# A nanobody against a mycobacterial helix-turn-helix protein

This site on a helix-turn-helix protein from Mycolicibacterium poses a mixed chemical problem. Arginines crowd its helices, a small nonpolar patch lies among them, and an acidic tail runs alongside. A binder has to cover the patch without stranding the charges on either side.

Target sequence: MVRVPLSPEQIRAGQRLGALIRTARAGRAPDEIARAAGISPETLRKIEVGRMPSPSFGTVVGLCEALGLPLQQAVEVWRGDGDEQIAI

Starting nanobody: QVQLVESGGGSVQAGGSLRLSCAASGSTSDITIMGWFRQAPGKEREGVAALILNQGYTYYANSVKGRFTVSLDNAKNTVYLQMNSLKPEDTALYYCAAFDSEDDDDDRIKSADYWGQGTQVTVSA

Predicted structure:
């Protein structure tokens, strides 16, 4: 086995993480946040929409620091802790 | 375009409850995230609670966990924030936001952020 594919659950976790990052950015300029985190704006967009669901730990730390987002919240969102169904 | 209209703000004493509403109208089919933000005087705007629409997943700022609940009435395109056990430090202007994303090409991701006008919440000691 040359590689291990991401599970559907890992992909969903990455989508939750990306949504947290986009929400924490709160409409601030993506270019500014990407520069502060040491990534390209294109990479940030992919992370935010879930196209890059498993970014490196260093990238997650850099984004959390740039956004003022507690790293522990990123951990909780990735794990799905406190995930409750919303009535639709 | 998406328009967001908040309502339900007001003044309450500490320990009280309020329910905020945010009605979304316009081109809403591409909205992926809806959430609540707040800004107290002299502070930066901060995220309070958000809902990821396609997963039904919600998350909260640590300061409001266990006290606030976000929910969606999909039939009315309305998101709610139920705020219980309110504290004076919850005093802020509360904004609804919706974030859309359209990804129909390789690297062409289109996204837009929509914001409401805000509704004031004041919690007295």

All structures and binding outcomes here come from computation, not from experiment. Numbering is sequential along each chain, not by an antibody scheme. Mutations always belong to the binder, and target residues are marked as such.

## CDR2 and the nonpolar patch

Consider Gly56Asp/Tyr57Leu/Phe99Tyr/Asp103Gly. In CDR2, Gly56 skirts the target's tail and Tyr57 lies against target Arg16, Val77, Gly80 and Asp83. In CDR3, Phe99 rests on target Arg22 and Thr23, and Asp103 pairs with target Arg51. Relative to the starting design, predicted affinity is greatly lowered. No reliable pose emerges, so the cause cannot be assigned.

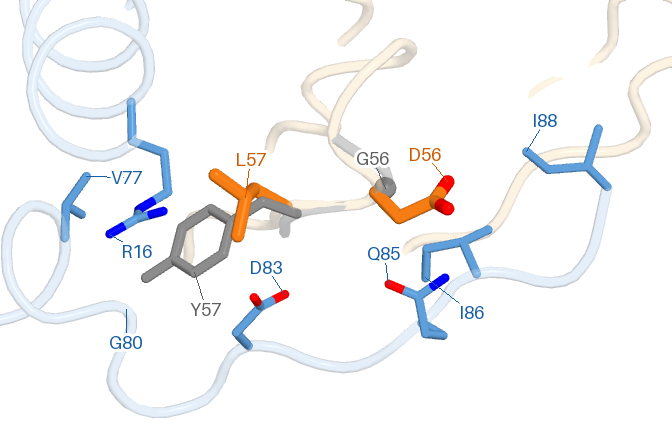
Tyr57Leu and Gly56Asp on the earlier pose near target Arg16, Val77 and Ile86, with old side chains gray, new ones orange and target residues blue. Dashes in these pictures mark polar contacts in a single prediction; some don't hold up in repeat predictions, and the text doesn't count them.

Next is Asn54Tyr/Tyr59Arg/Phe99Thr/Ser101Thr. Asn54 grazes target Gln15, Ser101 touches target Val49, and Tyr59 covers target Leu20 and Val77 while hydrogen bonding to target Thr23. The modelled complex seems far more loosely bound. Its geometry is uncertain, but arginine is plausibly a poor cover for a nonpolar patch.

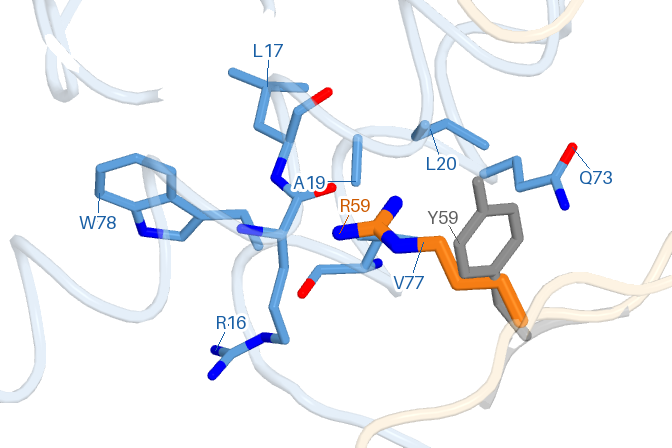
Tyr59Arg on the earlier pose, among target Ala19, Leu20 and Val77.

Tyr57Lys/Tyr59Trp/Phe99Glu/Ser111Trp replaces those same three aromatics, plus a serine that brushes target Arg22. The predicted complex appears much less stable than the running best. Again it has no dependable pose, perhaps because two packing rings have become charges.

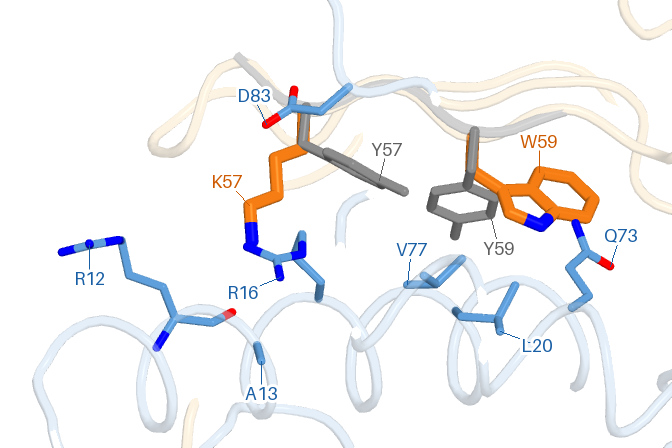
Tyr59Trp and Tyr57Lys on the earlier pose, near target Arg16, Leu20 and Val77.

## The helical face and the tail

In Ile52Asn/Gly56Arg/Ile109Phe, Ile52 starts on target Arg16 and Ala19, Gly56 beside the tail, and Ile109 on target Arg45, Lys46, Val49 and Arg51. The change is predicted to destabilize the complex severely. The binder shifts: Phe109 finds target Pro30, Pro41 and Leu44, but Asn52 hardly engages and Arg56 has no stable partner. The new packing apparently cannot repay the losses around CDR2.

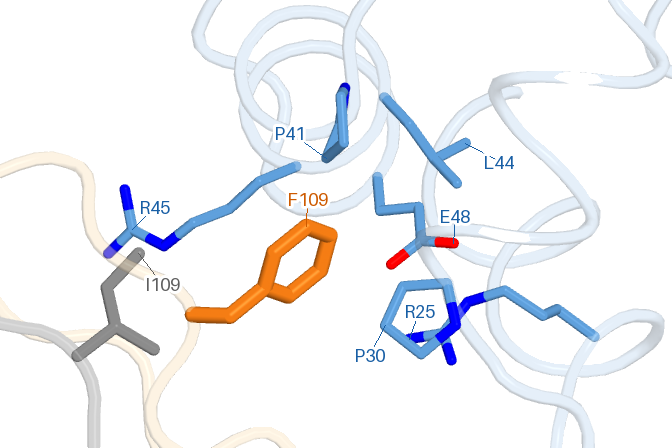
Ile109Phe near target Pro30, Pro41 and Leu44, with the old binder laid onto the new pose.

Take Ala50Phe/Phe99Asn/Ser101Thr/Asp113Asn. Ala50 just reaches target Thr23, Phe99 and Ser101 sit as before, and Asp113 forms a salt bridge with target Arg22. This hurts predicted binding badly. In a shifted pose, Phe50 reaches target Leu20 and both asparagines make hydrogen bonds, which probably substitute poorly for a ring and an ion pair.

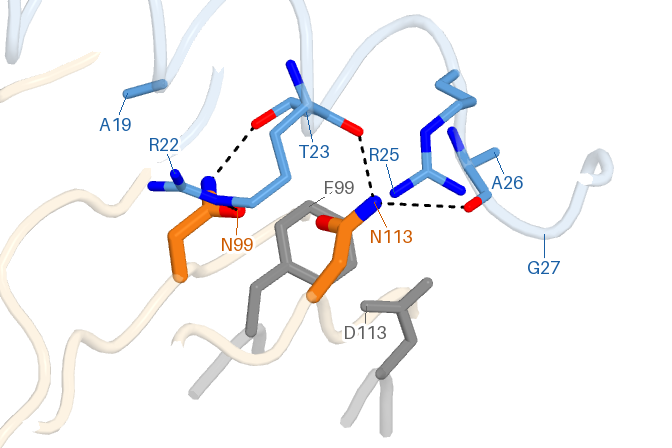
Asp113Asn and Phe99Asn beside target Arg22, Thr23 and Ala26.

Thr58Ile/Ile109Leu/Ala112Lys alters a threonine on target Ile86, the isoleucine near target Val49, and an alanine whose backbone binds target Arg22. Predicted binding rises, and this variant becomes the running best. Ile58 packs against target Glu84 and Ile86, while the backbones of Ile58 and Gly56 hydrogen bond to the tail's backbone. Framework Glu44 also pairs with target Arg28. Leu109 and Lys112 make only light contact, so the strand-like pairing is the likelier explanation, though no mutation is isolated.

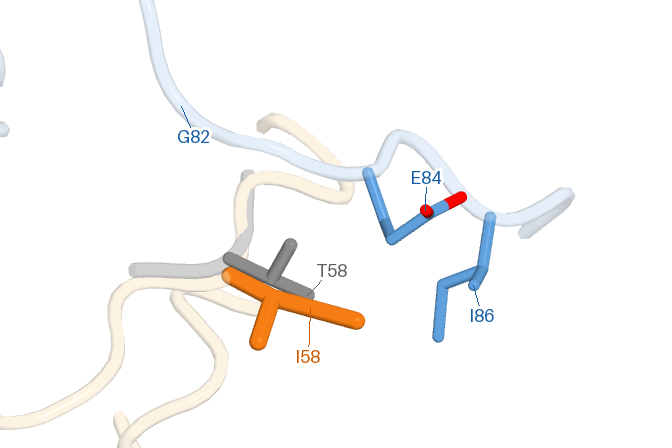
Thr58Ile alongside target Gly82, Glu84 and Ile86.

Consider Thr32Asp/Tyr57Ala/Tyr59Lys/Arg108Lys. Thr32, in CDR1, and Arg108 have no lasting contacts, while the tyrosines flank target Val77. Computed affinity is sharply lowered. No trustworthy pose remains, and losing both rings is the obvious suspect.

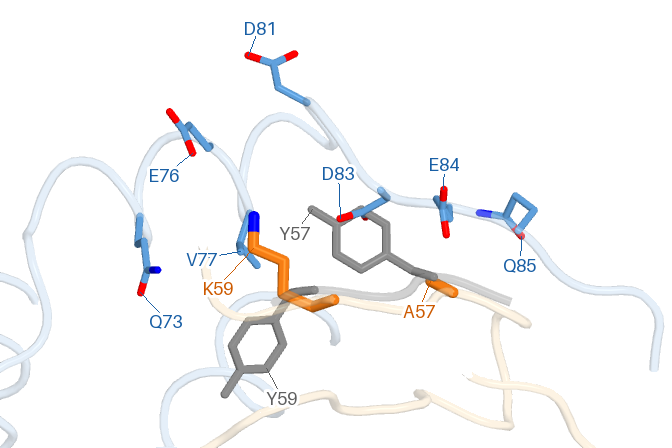
Tyr57Ala and Tyr59Lys near target Glu76, Val77 and Asp83.

In Ala50Arg/Leu51Ile/Gln55Arg/Asp113Glu, Ala50 starts on target Thr23, Leu51 on target Ile86, Gln55 hydrogen bonded to target Arg12 and Arg16, and Asp113 paired with target Arg22. The modelled complex seems far looser. Glu113 keeps the salt bridge, but Ile51 leaves the tail and Arg55 loses the hydrogen bonds, plausibly repelled by the target's arginines.

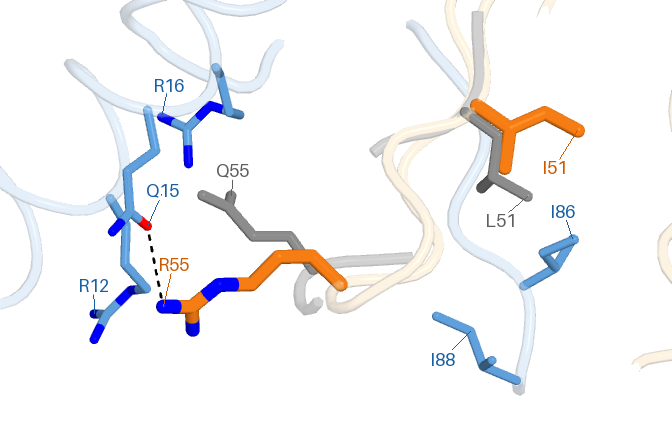
Gln55Arg and Leu51Ile near target Arg12, Arg16 and Ile86.

Ile33Pro/Gly56Ile/Tyr59Trp/Asp100Glu changes an isoleucine on target Ala19, the tail-pairing glycine, the tyrosine over target Leu20, and an aspartate whose backbone binds target Arg22. The predicted complex appears much less stable. Without a credible pose, I can only suggest that the larger residues at 56 and 59 do not fit.

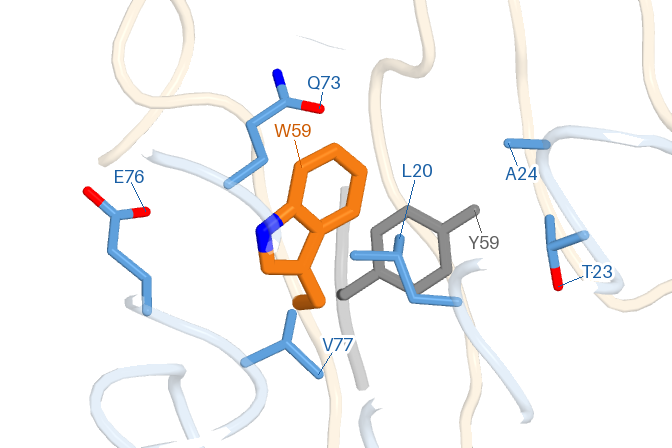
Tyr59Trp among target Leu20, Thr23 and Val77.

Thr32Ser/Ile58Thr/Leu109Val changes the free Thr32, returns the tail-binding Ile58 to threonine, and shortens a leucine that skims target Val49. It is predicted to destabilize the complex. Val109 packs more fully, but Thr58 pairs with target Asp83 instead of Glu84, and both Leu51 and Gly56 release target Ile86. This supports the idea that Ile58 helps hold the tail in register.

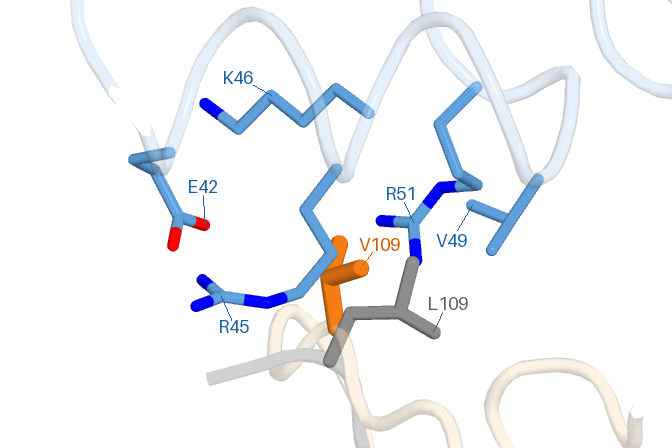
Leu109Val facing target Arg45, Lys46, Val49 and Arg51.

Take Ile52Leu/Gly56Pro/Tyr59Ala, where the old residues contact target Arg16 and Ala19, the tail backbone, and the nonpolar patch, respectively. This hurts predicted binding greatly. The pose moves, and although Leu52 keeps its partners, Ala59 leaves the patch. Proline also lacks the amide hydrogen that backbone pairing may require.

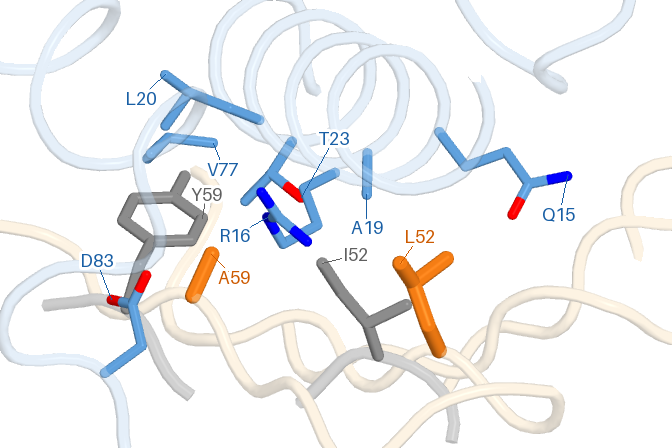
Tyr59Ala and Ile52Leu near target Arg16, Ala19, Leu20 and Val77.

Tyr57Ala/Ile58Tyr/Asp100Tyr replaces the ring between target Arg16 and Val77, the isoleucine on the tail, and the backbone partner of target Arg22. Predicted binding drops steeply. In the displaced pose, Ala57 retains only target Arg16, Tyr58 scarcely meets the tail, and Tyr100 is disengaged. Moving the ring one position along apparently does not replace its packing.

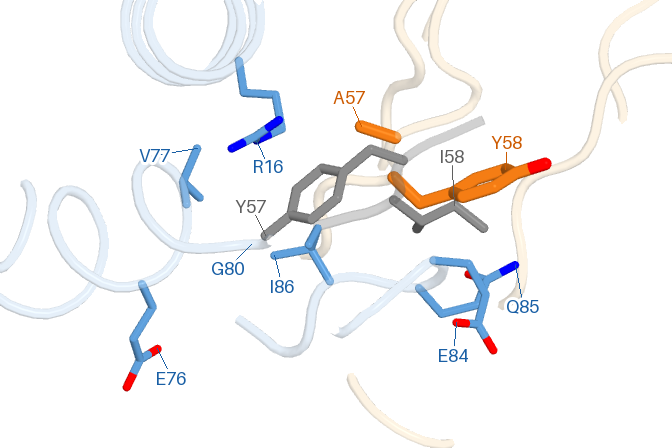
Tyr57Ala and Ile58Tyr near target Arg16, Val77, Glu84 and Ile86.

Consider Ile33Leu/Ala50Leu/Ile58Val, at residues touching target Ala19, Thr23 and the tail, respectively. Computed affinity is neither clearly raised nor lowered, so the running best stays. The leucines add packing on the helix and Val58 still touches target Ile86, but the binder shifts and framework Phe37 and Glu44 lose contacts. Gains and losses seem to cancel.

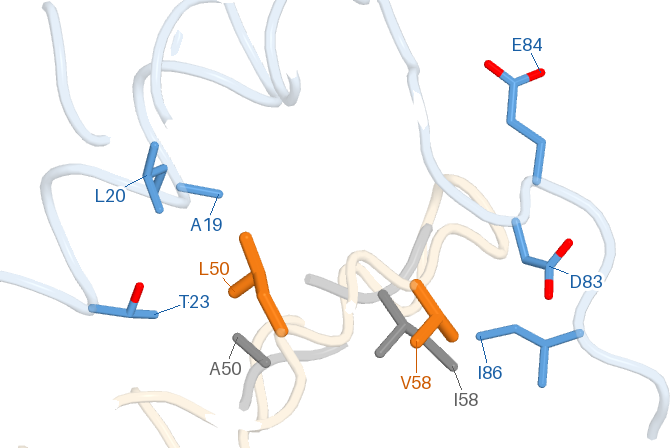
Ile58Val and Ala50Leu with target Leu20, Thr23, Asp83 and Ile86.

## CDR3, the arginines and their neighbors

In Thr32Ser/Ile33Thr/Ser101Asp/Ser111Tyr, Thr32 starts free, Ile33 on target Ala19, Ser101 on target Val49, and Ser111 only grazing target Arg22 and Val49. The modelled complex seems more tightly bound, and all four mutations carry forward. Tyr111 packs against target Arg22, Arg45 and Val49 and hydrogen bonds to target Arg25 and Glu48. A ring with a polar tip suits such mixed surroundings and probably drives the gain. Asp101 stays on target Val49 and may also benefit from the nearby positive charge.

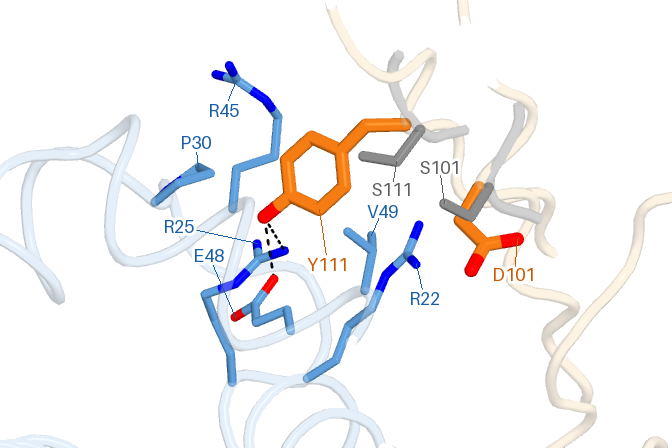
Ser111Tyr and Ser101Asp among target Arg22, Arg25, Arg45, Glu48 and Val49.

Ile58Arg/Phe99His/Asp101Val/Leu109Asp alters the tail-binding isoleucine, the ring on target Arg22 and Thr23, and two residues near target Val49. The predicted complex appears far less stable. Backbone pairing disappears at 56 and 58, and His99 loses target Thr23. Merely placing a positive charge by the acidic tail seems insufficient.

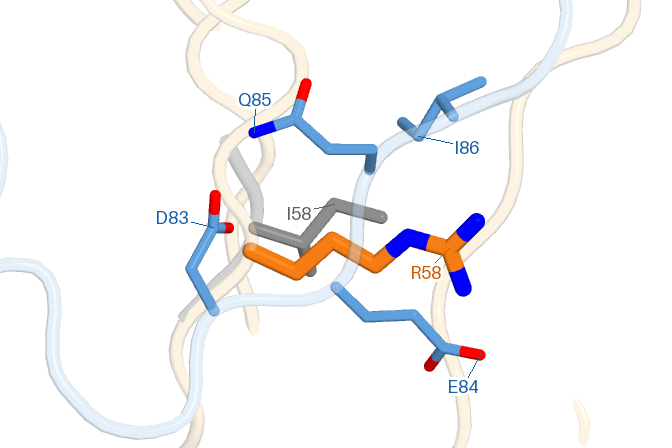
Ile58Arg beside target Asp83, Glu84, Gln85 and Ile86.

Met34Tyr/Arg108Glu/Lys110Ser changes three residues without steady target contacts. It leaves predicted stability about the same and is not kept. Glu108 only brushes target Arg45, probably too lightly to matter, and Tyr111 loses its hydrogen bond to target Arg25.

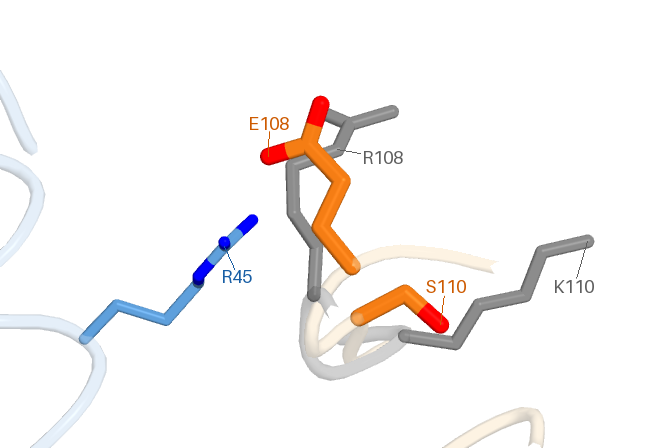
Arg108Glu and Lys110Ser near target Arg45.

Take Gln55Asp/Ile58Thr/Phe99Tyr/Asp100Thr. Gln55 hydrogen bonds to target Arg12, Gln15 and Arg16, Ile58 holds the tail, and the other two contact target Arg22. This hurts predicted binding severely. Asp55, Asp101 and Glu102 gain salt bridges to target arginines, yet Gln55's network is gone and Leu51 and Gly56 release target Ile86. Exposed ion pairs may be worth less than those fitted contacts.

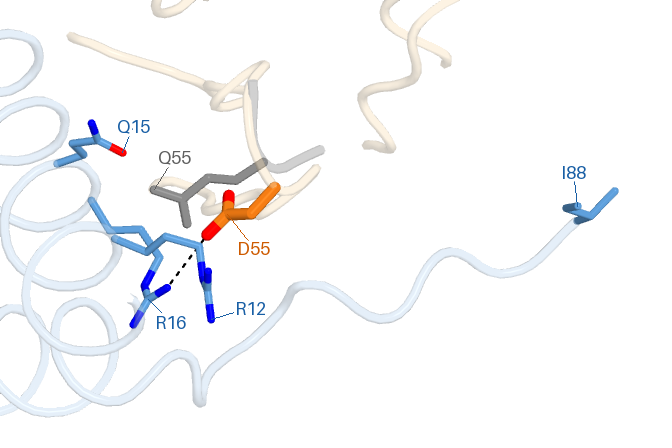
Gln55Asp near target Arg12, Gln15 and Arg16.

Gly56Leu/Ile58Tyr/Phe99Val/Tyr111Leu replaces both tail-pairing residues and both rings on target Arg22. Predicted binding falls a long way. The pose shifts, the tail pairing vanishes and Val99 hardly makes contact. Leu111 still packs but has no hydroxyl for target Arg25 and Glu48, so the damage is probably shared.

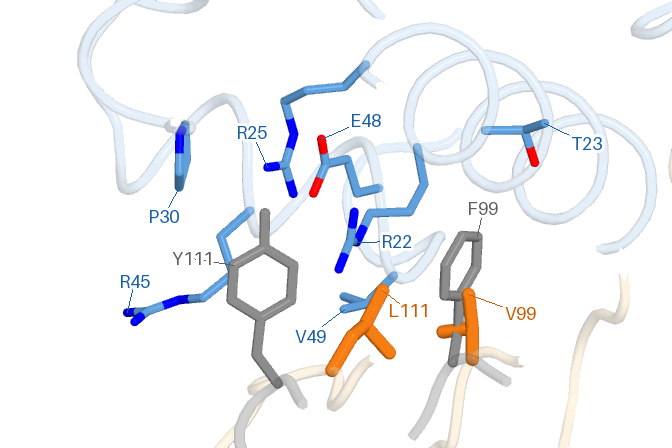
Tyr111Leu and Phe99Val near target Arg22, Thr23, Arg25 and Glu48.

Consider Asp107Gly/Arg108Glu/Lys110Ser, in a stretch of CDR3 with no persistent target contacts. Computed affinity is essentially unchanged, and the running best stands. The replacements stay off the target too, which likely explains the indifference.

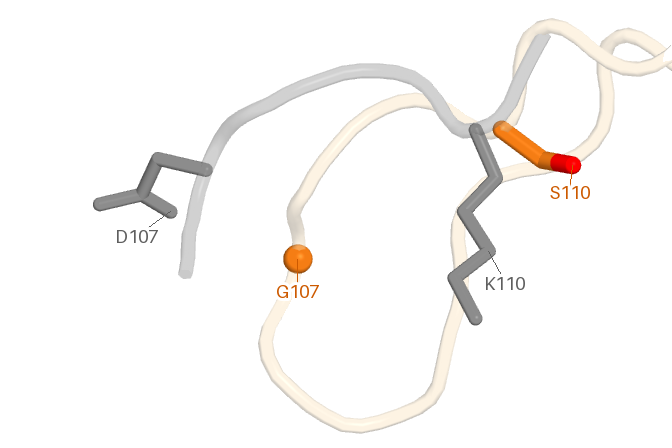
Lys110Ser and Asp107Gly, with no target residue close enough to draw.

## What the target asks of a binder

The best design combines Thr58Ile/Ile109Leu/Ala112Lys with Thr32Ser/Ile33Thr/Ser101Asp/Ser111Tyr. Its modelled interface is confident, and it is predicted to bind far better than the start.

Final nanobody: QVQLVESGGGSVQAGGSLRLSCAASGSTSDISTMGWFRQAPGKEREGVAALILNQGYIYYANSVKGRFTVSLDNAKNTVYLQMNSLKPEDTALYYCAAFDDEDDDDDRLKYKDYWGQGTQVTVSA

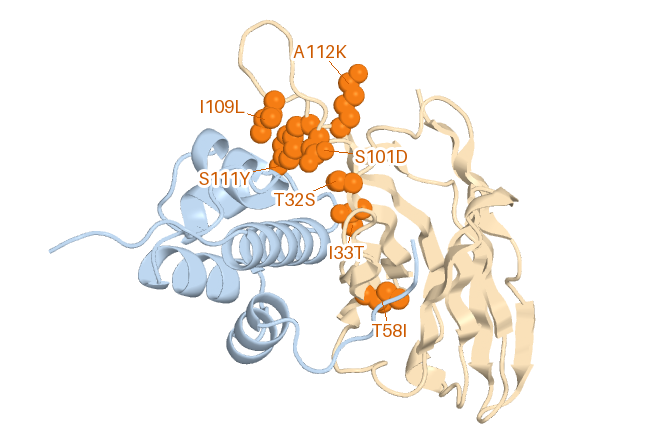
The whole final complex, target pale blue and binder pale orange, with side chains that differ from the start as orange spheres.

Because mutations came in groups, each preference is an inference. In CDR2, the predictions favor tyrosines at 57 and 59 around target Arg16, Leu20 and Val77, with Ile52 against the helix and neutral Gln55 hydrogen bonding at its edge. The target's tail seems best held through backbone pairing, with glycine at 56 and a branched nonpolar residue, preferably isoleucine, at 58.

In CDR3, the predictions favor Phe99 and Tyr111 against target Arg22, with Tyr111's hydroxyl available to polar neighbors, and acidic side chains at 103 and 113 for target Arg51 and Arg22. Framework Phe37 and Trp115 add packing on target Ala26, while Glu44 and Lys65 supply salt bridges.

The predictions argue against replacing Gly56, Tyr57, Tyr59 or Phe99, putting tyrosine or arginine at 58, and trading fitted contacts for extra charges. Positions 107, 108 and 110 appear tolerant, but the changes tried there offer no predicted gain.